# A minibinder against a Spirochaetota gamma carbonic anhydrase family protein

The starting design was a 69-residue binder whose two helices lay along the target's C-terminal helix. Its second helix also reached neighbouring strands and loops, with Phe37 and Val40 against the target's Ile116 and Arg51 paired with the target's Asp62.

Target sequence: MSKEYLANIHKTPNTEKAAYISPHAVIRGAVTLGQDVSVWHGAVLRGDMAPIEVGARSNIQDGAVLHVAENMPCIVGEEVTIGHGAIVHACTVGNRCLVGMGAIVLNGTVVGDECIIGAGTVIPGGKNIPPRSMVLGNPGKVTRAITDEEAIHLREQAYTYIALARETAIEERKGSL

Starting binder: HEEEEEEEEPREELRERLEKARELREKLRDGGGDDEFSKVYLQHLEHLIERMERVLEKAEEREEEEEED

Here is the predicted structure of the unmutated complex.
Amino acid sequence: MSKEYLANIHKTPNTEKAAYISPHAVIRGAVTLGQDVSVWHGAVLRGDMAPIEVGARSNIQDGAVLHVAENMPCIVGEEVTIGHGAIVHACTVGNRCLVGMGAIVLNGTVVGDECIIGAGTVIPGGKNIPPRSMVLGNPGKVTRAITDEEAIHLREQAYTYIALARETAIEERKGSL
Amino acid sequence: HEEEEEEEEPREELRERLEKARELREKLRDGGGDDEFSKVYLQHLEHLIERMERVLEKAEEREEEEEED
């Protein structure tokens, strides 16, 4: 058991800035959530062998998994959408990306800012995805650059998730959800 | 009044976001929906719209029940 794992597994996750955390999410170990982050039903964030960092205004949707490897943290930027059932494992995802539903991003990969990783796409380990890339398939391939308009939609979606998260938190507190 | 404003501000913002999302959905559908972006994004957008609609519906139902008391 590495010295880093032992230190990390005992840490309390740093979640006080989040807009919403589902009571059905699992967040363990060295995890830091930025301002207005939302974590949805059944998501698993486990920062045991290395830390997990999630930047401000990002959303981690239902059943998504963020995990790490020895000396390989999971770093998610700001205003990122991690879709349902996605796996973001020991890699770095830049700002304002969309990681599509069921997509898998593996160890050591670095995804540049403002990328779209299509649903079900598998990006093998150790890849460097240029900013503004549309990535599809298994193995994932860059098919084109995304447009300025598409990038605006990615950012607007992050803010829409903040609005959704805030209202969800209110309704859960009031018992209507 | 402070509690009402705190609850209405997020809900009002969510309604505005829902309208913007609906407009984008229609724009993408009118473009045929077959391009790479629409194929990736429409499914996500439909789900997000459904979630916003459901949460707003529950909020309105709760408010109506509270007004009856």

All structures and binding effects here were computed, not measured. Each candidate was built on the best design so far, called the parent sequence. Replaced residues belong to the binder, and the partners they touch belong to the target.

## Around the target's Gln157 and Glu167

The first candidate was R17H/H44Q/L48V. Arg17 had formed a salt bridge with Glu156, His44 had hydrogen-bonded to Gln157, and Leu48 had touched Thr160 and Tyr161. Relative to the start, the set raised predicted affinity and became the parent sequence. His17 hydrogen-bonded to Thr160, Gln44 bonded to both Gln61 and Gln157, and Val48 kept Tyr161. The added hydrogen bonds may have outweighed the lost salt bridge.

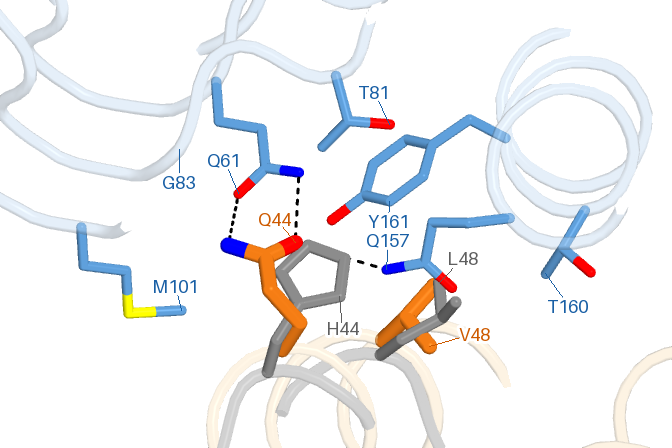
H44Q and L48V near the target's Gln61, Gln157 and Tyr161, with old side chains gray, new ones orange and target residues blue. The close-ups each come from a single predicted structure, whose polar contacts are dashed; the text follows the consensus of the predictions, so the two can differ.

R11T/L14F/V55L changed Arg11, salt-bridged to Glu167, and Leu14 and Val55, both against Leu164 and Glu167. Predicted affinity went down. Phe14 kept its partners and Leu55 shifted toward Thr168 and Glu171, but Thr11 made no steady contact, suggesting that arginine's reach and charge mattered.

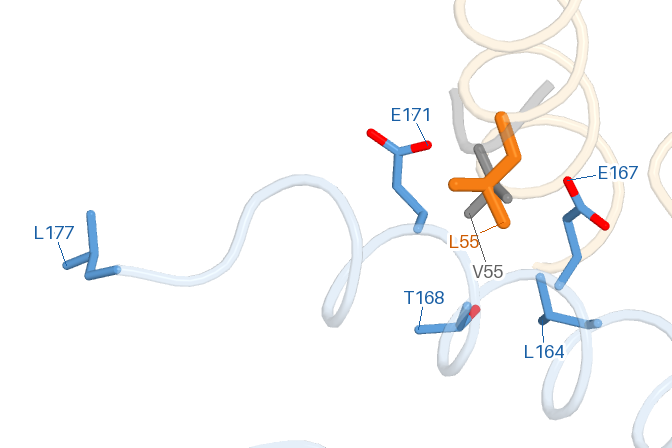
V55L beside the target's Leu164, Thr168 and Glu171.

## The strand surface and central contacts

In L14M/E36A/F37Y/K58R, Leu14 had touched Leu164, Glu36 had paired with Arg144, Phe37 had rested on Ile116, and Lys58 on Leu177. The modelled binder was far inferior to the parent sequence. Tyr37 bonded to His153 and Arg58 paired with Glu171, but Ala36 lost both the salt bridge and a hydrogen bond to Thr143, one plausible cost.

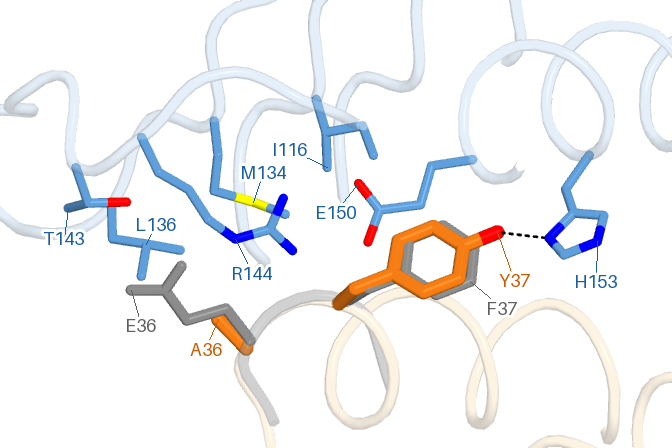
F37Y and E36A near the target's Ile116, Arg144 and His153.

E7K/Y41W/R51K/A59L replaced Glu7 and Arg51, paired with Lys174 and Asp62, Tyr41, bonded to His153 and Gln157, and Ala59, against Glu171. It lowered predicted affinity. Lys51 kept its salt bridge, but Lys7 lost contact, Trp41 made neither hydrogen bond, and the binder's Arg11 lost its pairing with Glu167. These polar losses probably outweighed the extra packing.

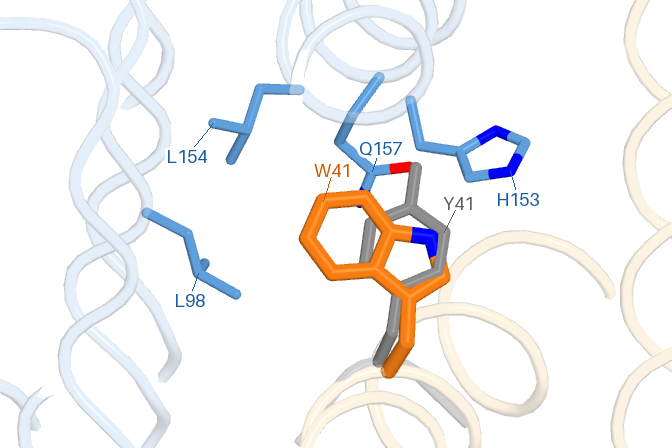
Y41W among the target's Leu98, His153, Leu154 and Gln157.

L14I/E36I/Q44W/R51F altered Leu14, on Leu164, and three polar contacts: Glu36 to Arg144, Gln44 to Gln61, and Arg51 to Asp62. Predicted affinity fell sharply. No reliable pose emerged, perhaps because hydrophobic side chains left several polar partners unsatisfied.

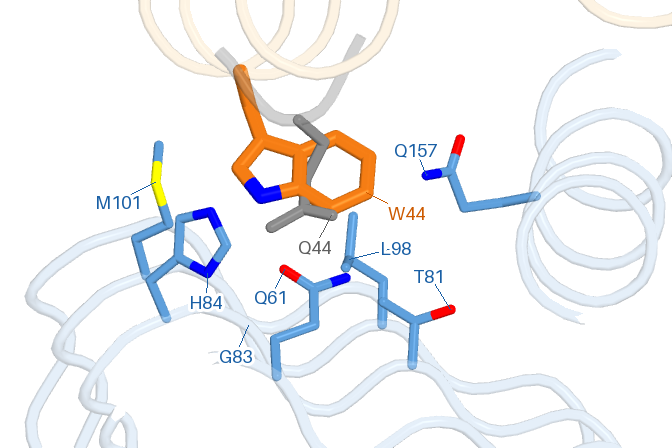
Q44W near the target's Gln61, Leu98 and Gln157.

E7D/L24V/Q44R/R51M involved Glu7, paired with Lys174, Leu24, on His153, Gln44, bonded to Gln61 and Gln157, and Arg51, paired with Asp62. It was predicted to bind much more weakly than the parent sequence. Asp7 and Val24 kept their partners, so the likelier costs were Arg44 losing the Gln157 bond and uncharged Met51 losing the salt bridge.

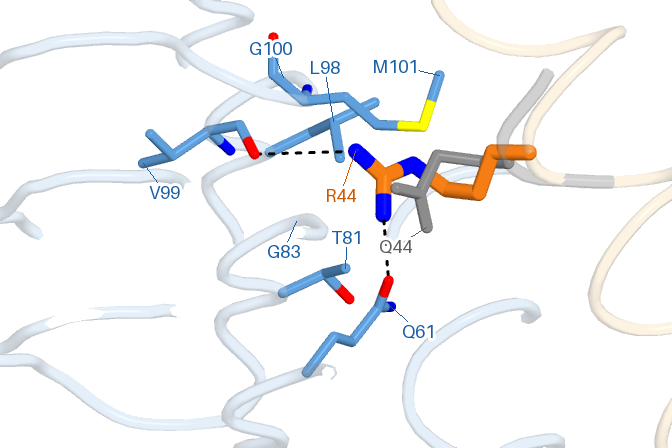
Q44R near the target's Gln61, Leu98 and Met101.

## The C-terminal helix and adjoining loops

In P10V/L14F/E36D/H47S, Pro10 had touched Ile170, Leu14 had lain against Ala163, Leu164 and Glu167, Glu36 had paired with Arg144, and His47 had rested on His84 and Met101. Predicted affinity rose, and this became the parent sequence. Val10 spread across Arg166, Glu167 and Ile170, Asp36 kept the salt bridge despite nearby Glu150, and Ser47 hydrogen-bonded to His84. The binder's Arg11 also gained Glu171. Broader packing and removal of a helix-disrupting proline may have helped. Phe14 had also appeared in a losing candidate, so its contribution stayed unclear.

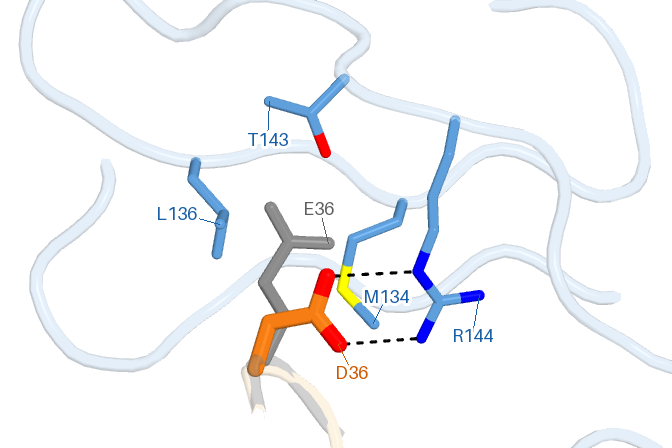
E36D beside the target's Met134, Thr143 and Arg144.

E7H/A21Q/Y41M changed Glu7, paired with Lys174, Ala21, without a steady partner, and Tyr41, which touched Leu98, His153 and Gln157. Predicted affinity stayed near baseline, and the parent sequence was retained. Met41 touched only Gln157, but new hydrogen bonds from His7 to Glu167 and Lys174, and from Gln21 to Thr160, may have compensated.

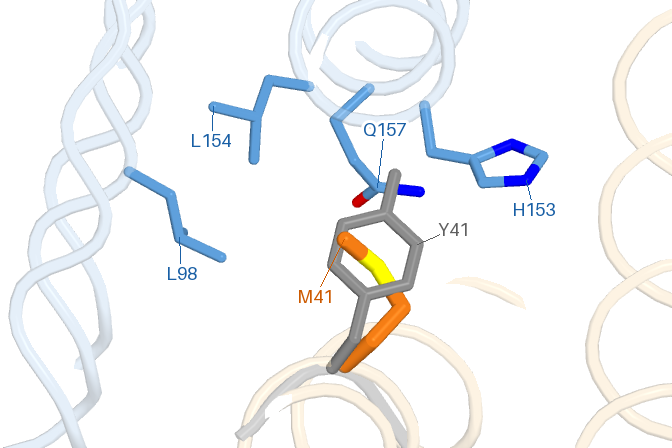
Y41M near the target's Leu98, His153 and Gln157.

E7L/V40I/S47G/R62K replaced Glu7 and Arg62, paired with Lys174 and Glu171, Val40, against Leu98, Ile116 and Gly118, and Ser47, bonded to His84. Computed affinity dropped steeply. Ile40 exchanged Leu98 for Met134, while both salt bridges and the His84 bond disappeared. Glycine may also have loosened the helix.

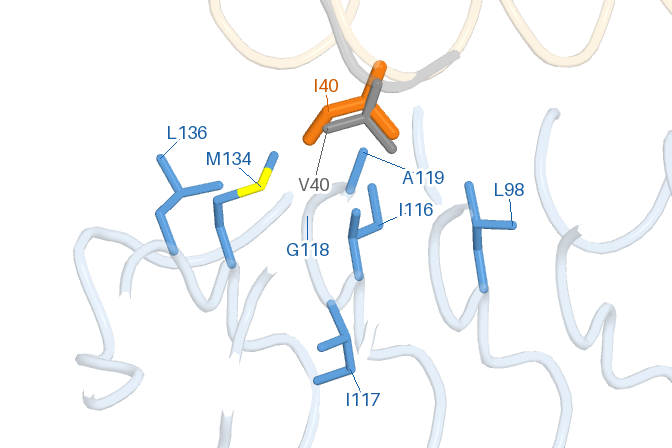
V40I among the target's Leu98, Ile116, Gly118 and Met134.

## Packing along both binder helices

In V10S/E13W/F37R/V55R, Val10 had touched Ile170, Glu13 had paired with Arg166, Phe37 had rested on Ile116, and Val55 on Leu177. The candidate was predicted to be far inferior, with no dependable pose. Putting charged arginines at two hydrophobic contacts was a plausible cause.

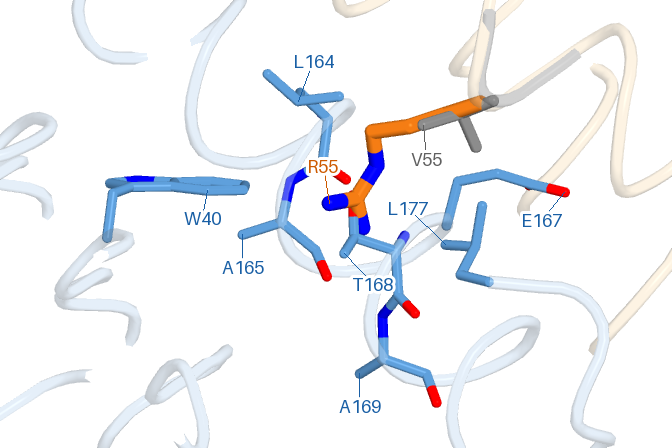
V55R laid onto the earlier design's pose, near the target's Leu164, Glu167 and Leu177.

D36Y/Y41V/V48N replaced Asp36, paired with Arg144, Tyr41, bonded to His153 and Gln157, and Val48, on Thr160 and Tyr161. It greatly lowered predicted affinity. The model found no convincing placement, possibly because three contact points along one helix changed character together.

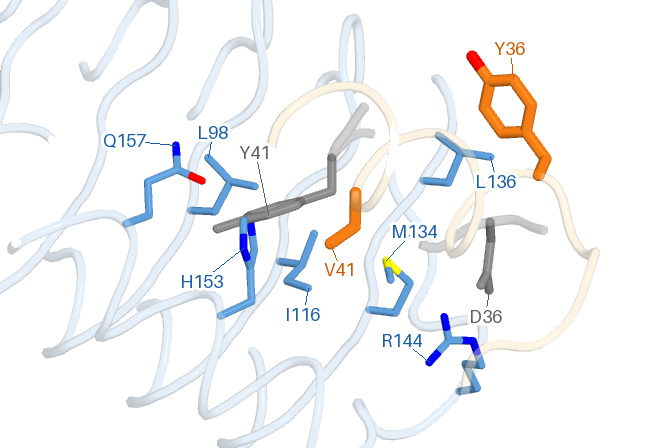
Y41V and D36Y near the target's Arg144, His153 and Gln157.

V10A/D36G/V48A/K58L changed Val10, on Arg166, Glu167 and Ile170, Asp36, paired with Arg144, Val48, on Tyr161, and Lys58, on Leu177. Predicted affinity went down. Leu58 kept its partner, but Ala10 reached only Arg166, and Gly36 and Ala48 merely grazed the target. The smaller side chains probably left gaps.

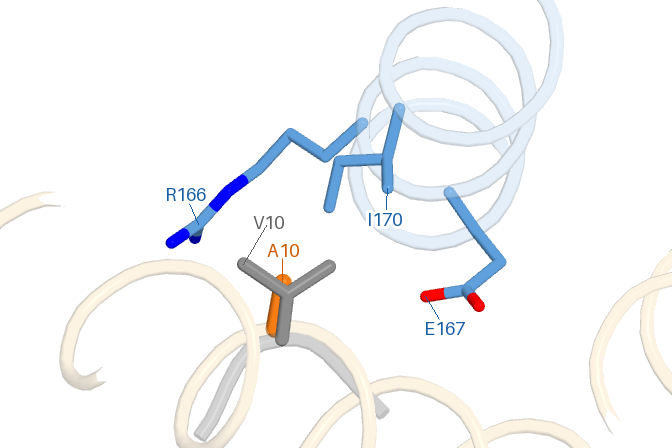
V10A beside the target's Arg166, Glu167 and Ile170.

In R11M/V40M/M52R, Arg11 had paired with Glu167 and Glu171, Val40 had sat against Gly118, and Met52 against Thr160 and Leu164. Modelled binding was far weaker than for the parent sequence, and the pose was unresolved. Lost charge pairing or crowding near Gly118 could have contributed.

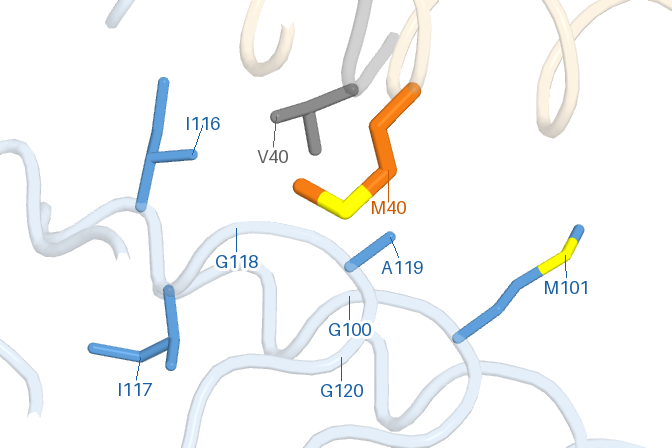
V40M laid onto the earlier design's pose, near the target's Ile116, Gly118 and Ala119.

## Charged partners and their surroundings

D36S/R51F/R62K replaced Asp36, Arg51 and Arg62, salt-bridged to Arg144, Asp62 and Glu171 respectively. It lowered predicted affinity. Ser36 hydrogen-bonded to Arg144, Phe51 packed against Trp40 and Leu164, and Lys62 touched Ser176, apparently too little to offset three lost salt bridges.

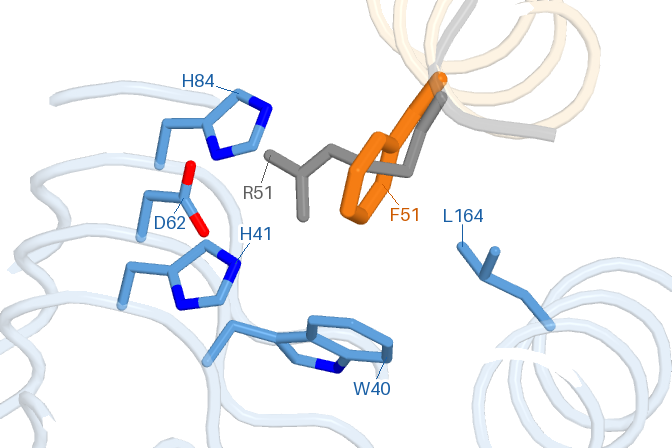
R51F among the target's Trp40, Asp62 and Leu164.

R51E/M52L/K58Y/R62Y changed Arg51 and Arg62, paired with Asp62 and Glu171, Met52, on Thr160 and Leu164, and Lys58, on Leu177. Predicted affinity fell heavily. Tyr62 bonded to the Lys174 backbone, but both salt bridges vanished, and Glu51 presumably suited the acidic Asp62 region poorly.

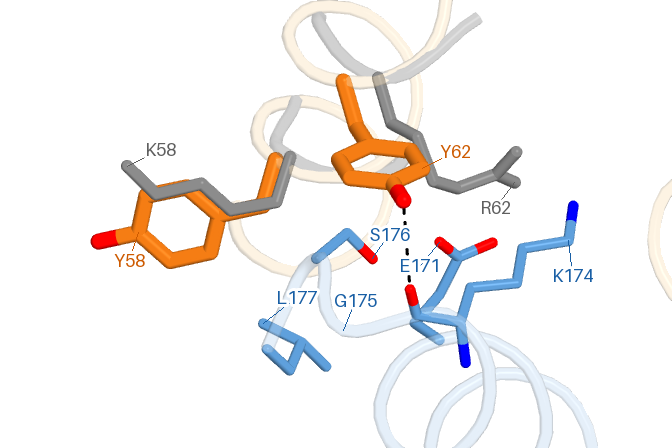
R62Y and K58Y near the target's Glu171, Lys174 and Leu177.

In E7I/V10H/R11N, Glu7 had paired with Lys174, Val10 had touched Arg166, Glu167 and Ile170, and Arg11 had paired with Glu167 and Glu171. The candidate was expected to bind much less well. His10 kept some packing, but Ile7 lost contact and Asn11 scarcely reached Glu167, probably weakening this end of the interface.

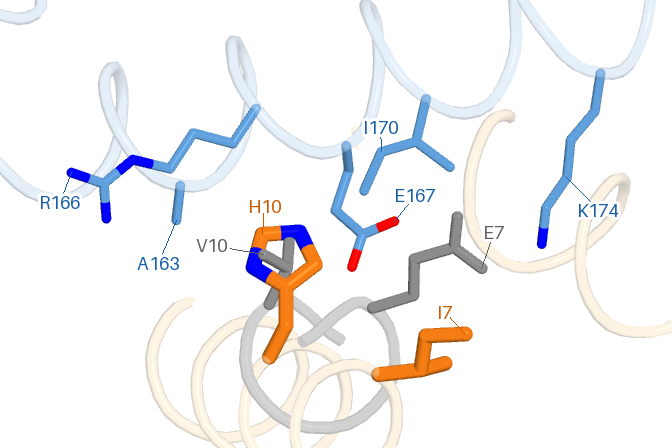
V10H and E7I near the target's Arg166, Ile170 and Lys174.

R11H/F14L/F37A replaced Arg11, paired with Glu167 and Glu171, Phe14, on Leu164, and Phe37, on Ile116, Glu150 and His153. It sharply lowered predicted affinity. Leu14 packed as it had originally, but His11 only brushed Glu167 and Ala37 shifted to Met134 and Leu136. Losing both the arginine and the ring at 37 likely unsettled the interface.

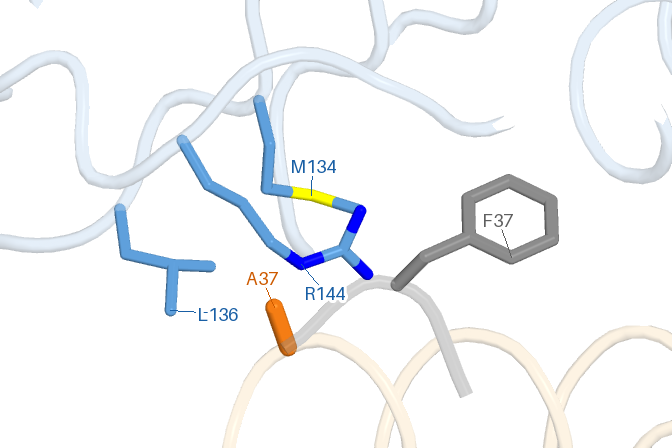
F37A near the target's Met134, Leu136 and Arg144, with the old binder laid onto the new pose.

## What the target wants

The best design carried P10V/L14F/R17H/E36D/H44Q/H47S/L48V. It had a confidently modelled interface and higher predicted affinity than the start.

Final binder: HEEEEEEEEVREEFREHLEKARELREKLRDGGGDDDFSKVYLQQLESVIERMERVLEKAEEREEEEEED

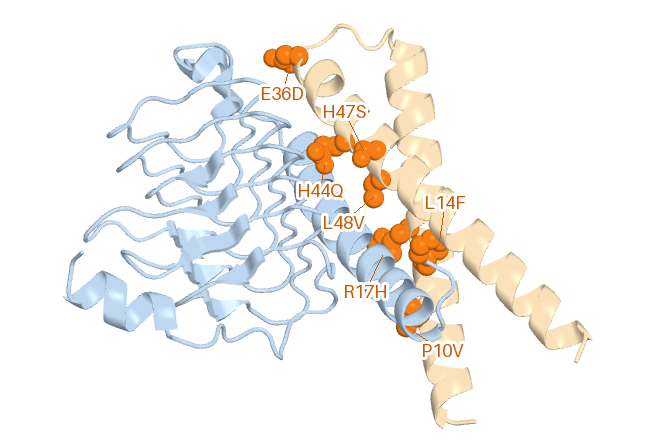
The final complex, with the target pale blue, the binder pale orange and side chains differing from the start as orange spheres.

No replacement was tested alone, so individual preferences remain inferences. The predictions favored a hydrophobic core: binder Phe37 and Val40 on the target's Ile116, with Val10, Phe14, Val48 and Met52 along its C-terminal helix. They favored neutral hydrogen-bonding side chains at binder positions 17, 44 and 47, facing Thr160, Gln61 and Gln157, and His84. Tyr41 supplied both packing and hydrogen bonds, although methionine was tolerated alongside other changes.

The predictions also favored arginines at binder positions 11, 51 and 62, facing the target's Glu167, Asp62 and Glu171, and an acid at 36 facing Arg144. Every candidate that replaced one of these arginines, Phe37 or Val40 fared worse. The main things to avoid appeared to be trading salt bridges for bulk, placing charges at hydrophobic contacts, and trimming several packing residues to alanine or glycine.